Q: The target is a bacterial ParA family protein.

Target sequence: MIIVVLSFKGGVAKTITAIHIAESLSKHRGRRVVLGDGDAIRTALNWYKRGLAANHNVGFTVFDGDEQPPDGFTDLVIDTPGNPNEVELTQLANAADFLIIPTSCSPAAIEATIQTLTQFNELTPDRYRVLLSLVPPRPSRRGERVQQALVQASIPTFTQAIQRRDCYLDAELSGCTVSMLSGKAAAGAAAEWESVGAELWKLTKSFR

Starting nanobody, numbered sequentially like the target: EVQLVESGGGLVQAGGSLRLSCVASGIILESHFVAWYRQPPGNERDWVATIIVSITAYADSVKGRFTVSRDNAKNTLYLQMNSLEPEDTATYYCWDDDSKIWGQGTLVTVSS

Here is the predicted structure of the unmutated complex.
Amino acid sequence: MIIVVLSFKGGVAKTITAIHIAESLSKHRGRRVVLGDGDAIRTALNWYKRGLAANHNVGFTVFDGDEQPPDGFTDLVIDTPGNPNEVELTQLANAADFLIIPTSCSPAAIEATIQTLTQFNELTPDRYRVLLSLVPPRPSRRGERVQQALVQASIPTFTQAIQRRDCYLDAELSGCTVSMLSGKAAAGAAAEWESVGAELWKLTKSFR
Amino acid sequence: EVQLVESGGGLVQAGGSLRLSCVASGIILESHFVAWYRQPPGNERDWVATIIVSITAYADSVKGRFTVSRDNAKNTLYLQMNSLEPEDTATYYCWDDDSKIWGQGTLVTVSS
């Protein structure tokens, strides 16, 4: 199946989302996952190369999104350049089986997401989920309130939100995922992605 | 300096309505995460409603009865409270999560 990760505002953890979704899919039996890096600076590809040099096995391969995907994959995750215009969004919606739209708790990120989704009526609610990312840690309630507002506005949203954590910087620098790091913060991050991944797996059953 | 000033509280009979206002200075409300809270007598502050750009969220106890809105030209947050119950008696506060500032509050008393 083809999973597209896209955003309508920068600074929403789009590449981190693509990496951890690809990892989650790769843990299912019989799945051969590839991640296409369409980001302008190739953040995912550079991360992957660092991981290979450190002998990390993330369970999937990363390729340059300007090239053809490797043969023999079951799942393709695409990390898009972001900020698609209406034509580009239509092309992505037609190419994808399912879209994941990370957004942060900032009013600007929420506005960009709502405006685009409201104007683009051709994407049915079963074809995408918004993922709330970079959620401030407890005791902040901001993540809960934003998620409640998205749900009350009938915007399809993952049940699990992704908390802002410094361990993602360590994972990026090391060329690994948070599931490969030690400590409570990394364990909490890994548990969040397991929950998102389980929900995604259920939502995408018809495409397998 | 950030200031939030609530007004519109008072005494109202059960089943009645009130509209609260929160006028902000030193910030642009549209670009901030803002909310209404309330503190019943002798209790902790409870979240009531949030508005983020064009979407809203409500506590279950007020859903369907209260409406949060914002007038960007006046830099003012509103809470329309309908079908008021004695349990809605509280001091109502405006909260800006970005600056971590509370308003001074406005008292709402709902008589039976």

A: All structures and effects on binding here are computed, not measured.

Q: What do Y58R in the binder's CDR2 and D98N in its CDR3 do together?

A: The variant is far less likely to bind, by the model. Originally, the backbone of Y58 hydrogen-bonds to the target's Q152, and D98 forms a salt bridge with the target's R142. The variant has no reliable pose. Losing a negative charge beside that arginine may hurt, but the edits cannot be judged separately.

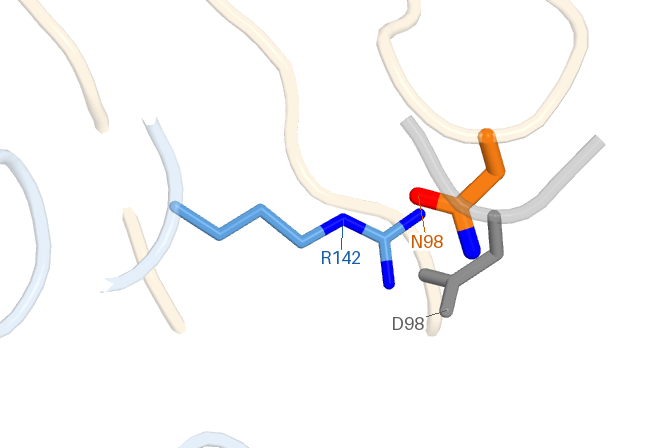
D98N is shown near the target's R142, with the old side chain gray, the new one orange and target residues blue. Each close-up shows one of several predicted models, with close polar atoms joined by dashes; the description keeps to bonds found in a majority of the models.

Q: What about I52L with T56S, both in CDR2?

A: Predicted affinity is about the same, so neither is kept. I52 rests against the target's I110 and V146, whereas leucine retains only V146. Serine, like threonine, just grazes the target's A149 and Q152. The binder's S54 gains hydrogen bonds to the target's E111, perhaps offsetting the lost packing.

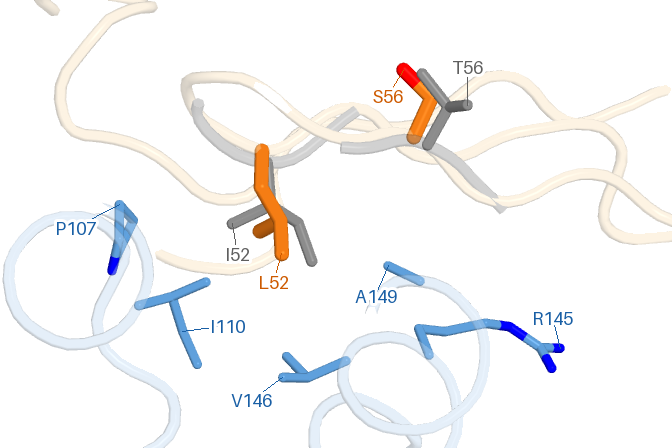
I52L and T56S are shown with the target's P107, I110, R145, V146 and A149.

Q: And S54A in CDR2?

A: It underperforms in silico. Serine only brushes the target's I114, and alanine makes no lasting contact. The binder's F33 also loses its packing against the target's R145. The hydroxyl may help shape the loop, since its direct contact seems too slight to explain this.

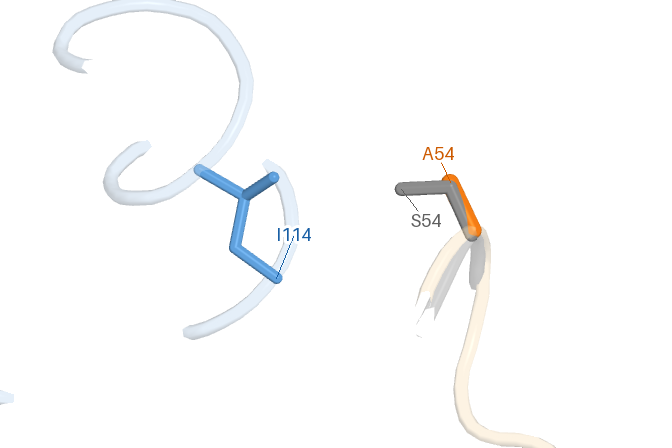
S54A is shown beside the target's I114.

Q: How does S31K in CDR1 fare?

A: It is predicted to bind better and becomes the current lead. Both residues only skim the target's P107, and the binder's Y58 loses its backbone hydrogen bond, so the contacts do not explain the gain. A positive charge might ease repulsion between the binder's E30 and the target's nearby E111, though no salt bridge appears.

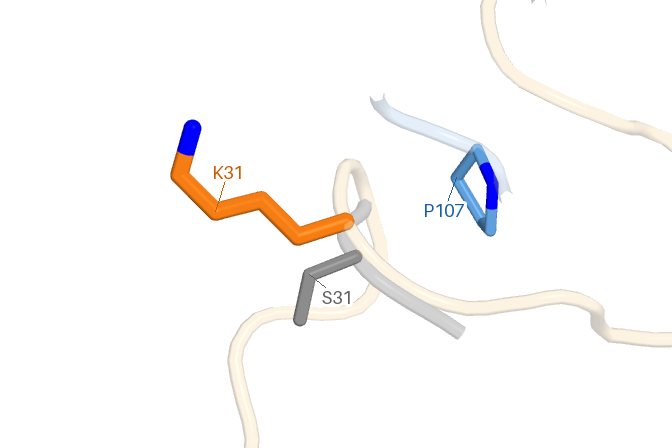
S31K is shown beside the target's P107.

Q: What does Y58L in CDR2 do to the current lead?

A: Predicted affinity is essentially unchanged, and tyrosine stays. Y58 lies against the target's Q152, while leucine hydrogen-bonds to it through the backbone. That bond needs no particular side chain, so the ring seems dispensable.

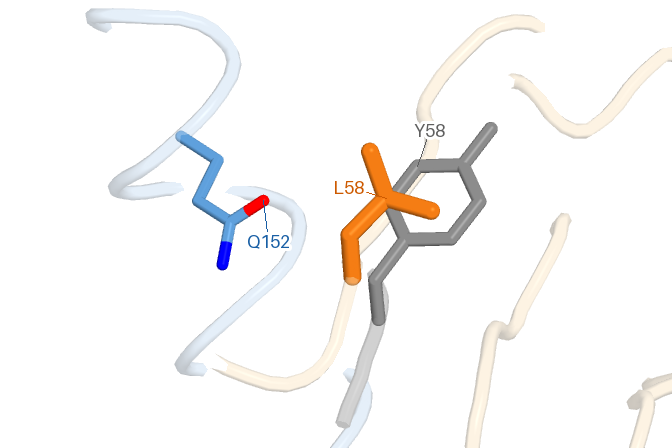
Y58L is shown beside the target's Q152.

Q: What about S54A with K31 present?

A: The variant is predicted to bind worse than the current lead. The light touch on the target's I114 disappears, although the binder's Y58 regains its backbone bond to the target's Q152. The same result in two backgrounds suggests that the hydroxyl is useful.

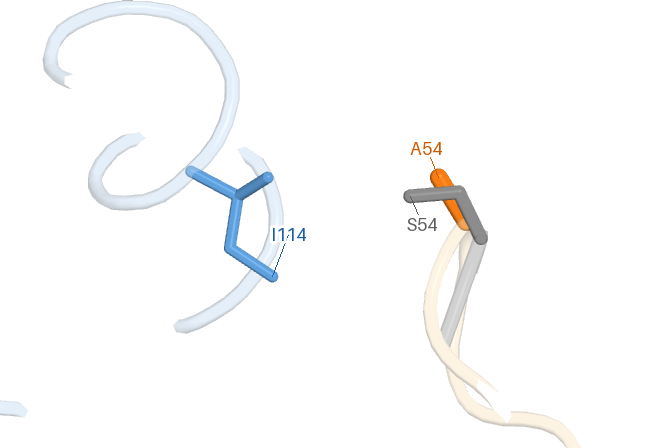
S54A is shown with the target's I114.

Q: And K31L in CDR1?

A: Predicted affinity is far lower. Leucine grazes the target's P107 just as lysine does, so the contacts offer no explanation. Since serine and lysine both fare better, this position at the edge of the interface may prefer a polar side chain.

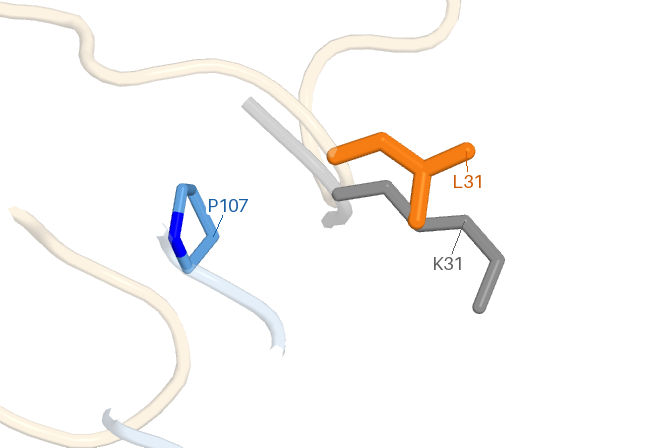
K31L is shown beside the target's P107.

Q: What happens with I52N in CDR2 and D98P in CDR3?

A: The pair underperforms badly in silico. The hydrophobic side chain against the target's I110 and V146 turns polar, and the acid paired with the target's R142 becomes a proline, which also constrains the backbone. No dependable pose emerges, and either edit could be responsible.

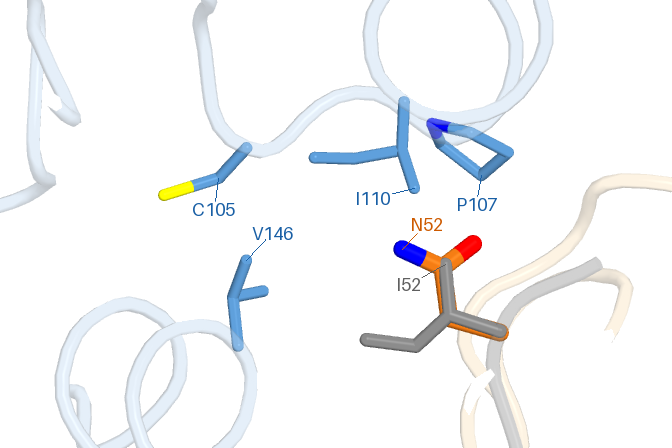
I52N is laid onto the earlier design's pose, with the target's C105, P107, I110 and V146.

Q: What about D97A in CDR3?

A: By the model, this variant is much less likely to bind. D97 forms a salt bridge with the target's R142, which alanine cannot do, and the binder no longer has a convincing pose. This single edit suggests that D97 is an anchor, and that neighboring D98 cannot stand in for it.

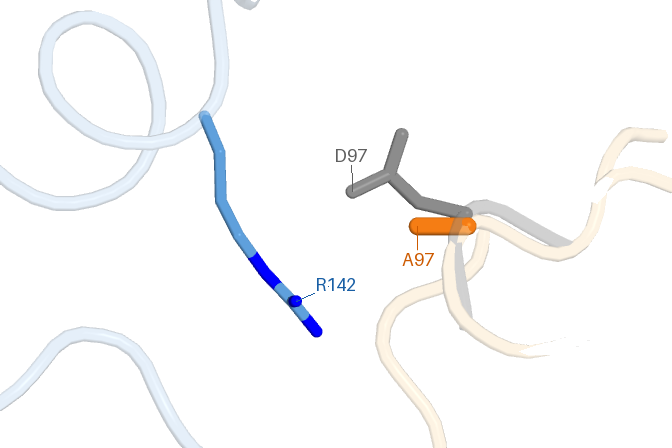
D97A is laid onto the earlier design's pose, beside the target's R142.

Q: How do T56V in CDR2 and D98S in CDR3 fare?

A: Together they are predicted to bind worse. Valine lacks the hydroxyl with which T56 hydrogen-bonds to the target's Q152 in the current lead, and serine trades the salt bridge with the target's R142 for a faint touch. The binder's F33 moves from the target's R145 toward C105 and P107, and Y58 recovers its backbone bond. Either lost polar contact could matter, though every variant lacking D98 has fallen behind.

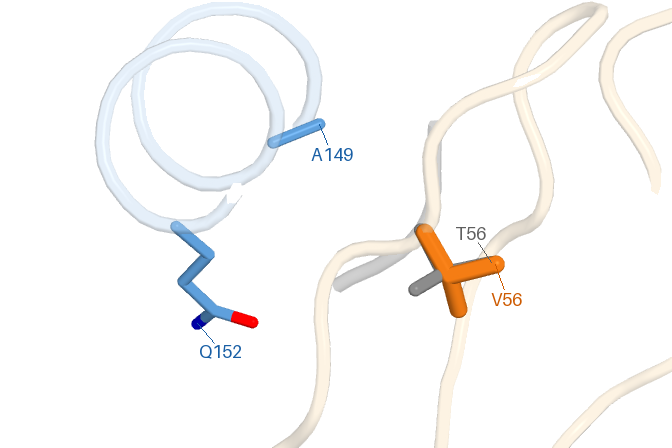
T56V is shown with the target's A149 and Q152.

Q: And K31N with F33L, both in CDR1?

A: This variant outperforms the current lead in silico and replaces it. Asparagine hydrogen-bonds to the target's E111, where lysine only brushed P107. Leucine keeps the ring's contact with the target's R142 but gives up R145 and V146.

Elsewhere, the binder's V53 gains packing on the target's I110, and D97 on R142, while the binder's I52 leaves the target's V146. The binder's E30 also no longer sits near the like-charged E111. The new bond, a closer fit and less repulsion could all help, and neither edit can take sole credit.

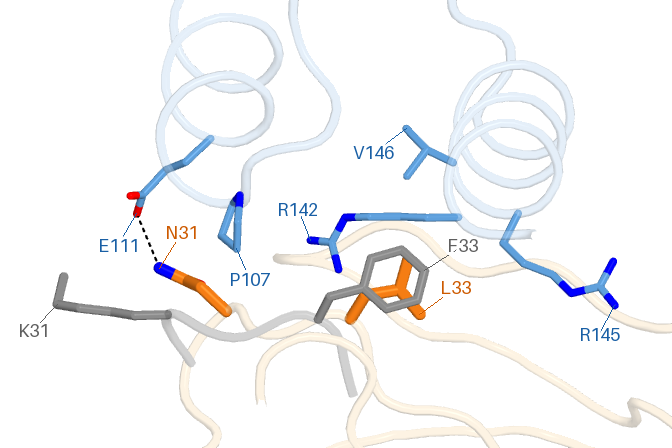
K31N and F33L are shown with the target's P107, E111, R142, R145 and V146.

Q: What do V53M in CDR2 and D97E in CDR3 do?

A: Predicted affinity is much lower. Valine nestles against the target's P107, I110, E111 and I114, but methionine keeps only P107 and E111. Glutamate still touches the target's R142, yet loses the salt bridge and hydrogen-bonds to the target's S140 and the backbone of R141.

The binder's L33 and Y37 pick up the target's R145, while N31 loses its bond to E111. Both replacements are longer and may fit poorly, and keeping the negative charge does not preserve the ion pair here.

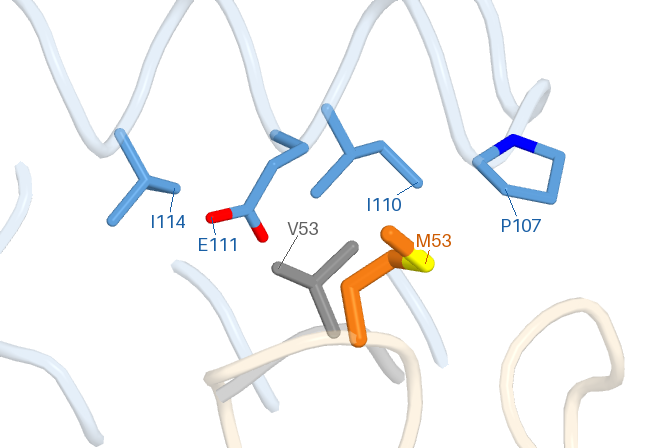
V53M is shown with the target's P107, I110, E111 and I114.

Q: What about V53D and D97Q at the same positions?

A: This pair is predicted to bind far worse, with no trustworthy pose. Aspartate would put a negative charge on a largely hydrophobic patch beside the target's acidic E111, and glutamine cannot form a salt bridge with the target's R142. Both are plausible causes.

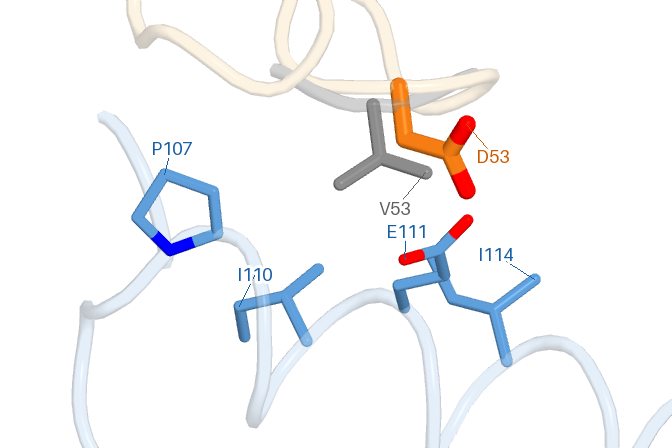
V53D is laid onto the earlier design's pose, with the target's P107, I110, E111 and I114.

Q: And I55L with A57L, both in CDR2?

A: The variant falls far behind in silico, and its pose shifts. I55 sits among the target's I114, A149, L150 and A153, whereas L55 meets I110, E111, I114 and Q115. A57 lies against the target's Q148 and A149, while L57 meets A153.

The binder's framework W47 slides from the target's R145 toward A149, Q152 and A153. The binder's N31 and V53 lose their contacts with the target's E111 and I110, respectively. Extra bulk at 57 or altered branching at 55 may push the loop out of place.

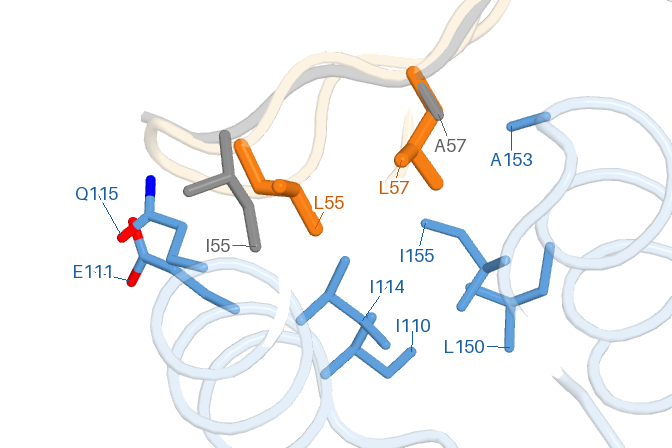
I55L and A57L are shown with the old binder laid onto the new pose, among the target's I110, E111, I114, Q115, L150, A153 and I155.

Q: How do I52V and S54T in CDR2 fare?

A: The model finds binding about as likely as before, and neither is adopted. The shorter valine only grazes the target's I110 and A149, where isoleucine packed against I110. Threonine brushes the target's I114 as serine does and keeps a hydroxyl, which may be why it is tolerated.

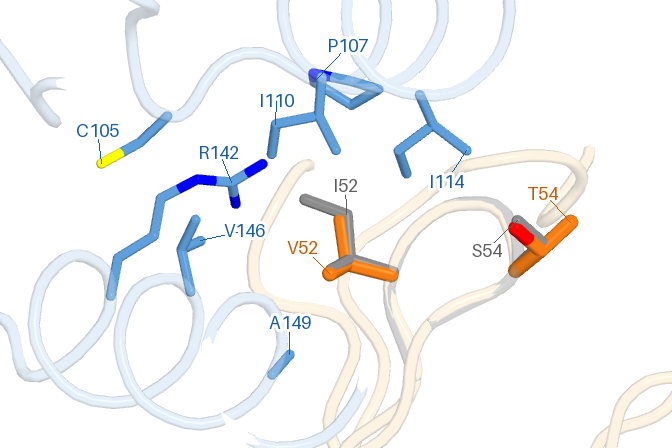
I52V and S54T are shown with the target's C105, P107, I110, I114, R142, V146 and A149.

Q: What does T56D in CDR2 do?

A: Predicted affinity hardly moves, so threonine stays. In the current lead it only skims the target's Q148, A149 and Q152, and aspartate skims the latter two. The position seems peripheral enough to accept a charge.

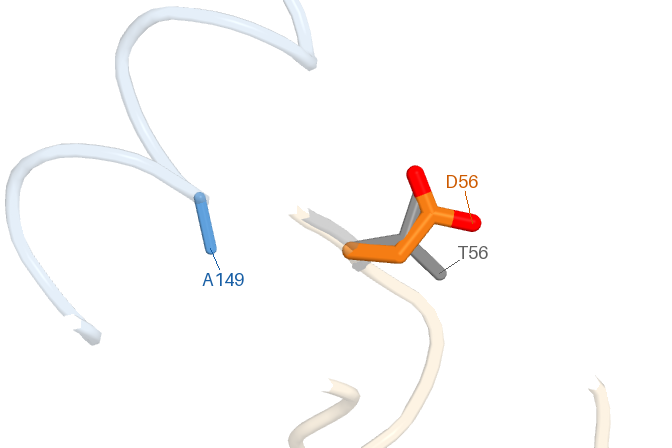
T56D is shown beside the target's A149.

Q: And I55Q in CDR2?

A: It is predicted to bind much worse. Glutamine keeps contact with the target's I114 but loses A149, L150 and A153. The binder's N31 loses its bond to the target's E111, and V53 its packing on I110, although Y37 gains a hydrogen bond to the target's R145. A polar amide probably suits this hydrophobic patch poorly.

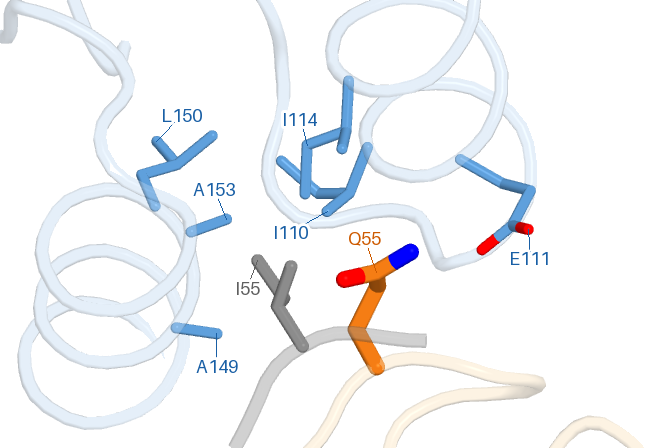
I55Q is shown with the target's I110, E111, I114, A149, L150 and A153.

Q: Which design is best overall?

A: The current lead, which differs from the start by S31N and F33L. Its predicted affinity is far higher than the starting design's, and its interface is modelled with confidence.

Final sequence: EVQLVESGGGLVQAGGSLRLSCVASGIILENHLVAWYRQPPGNERDWVATIIVSITAYADSVKGRFTVSRDNAKNTLYLQMNSLEPEDTATYYCWDDDSKIWGQGTLVTVSS

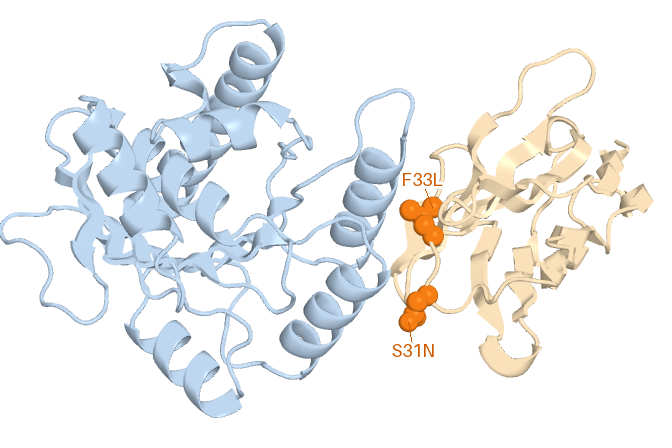
The final complex is shown with the target pale blue, the binder pale orange and the side chains that differ from the start as orange spheres.

Q: What does this target want from a binder?

A: The predictions favor aspartates at binder positions 97 and 98 to pair with the target's R142, and branched hydrophobic residues in CDR2, at 52, 53 and 55, against the helical surface around the target's I110, I114 and L150. Single edits support D97 and I55 most directly. The binder's W47, T50 and small A57 cover the target's R145, Q148 and A149.

In CDR1, they favor a polar residue at 31, best seen as asparagine bonding to the target's E111, together with leucine at 33. A hydroxyl is preferred at 54, while 56 accepts aspartate and 58 accepts leucine.

They disfavor removing either CDR3 acid, leucine at 31, alanine at 54 and glutamine at 55. On the weaker evidence of paired edits, they also disfavor polar residues at 52 or 53 and longer side chains at 53, 57 or 97.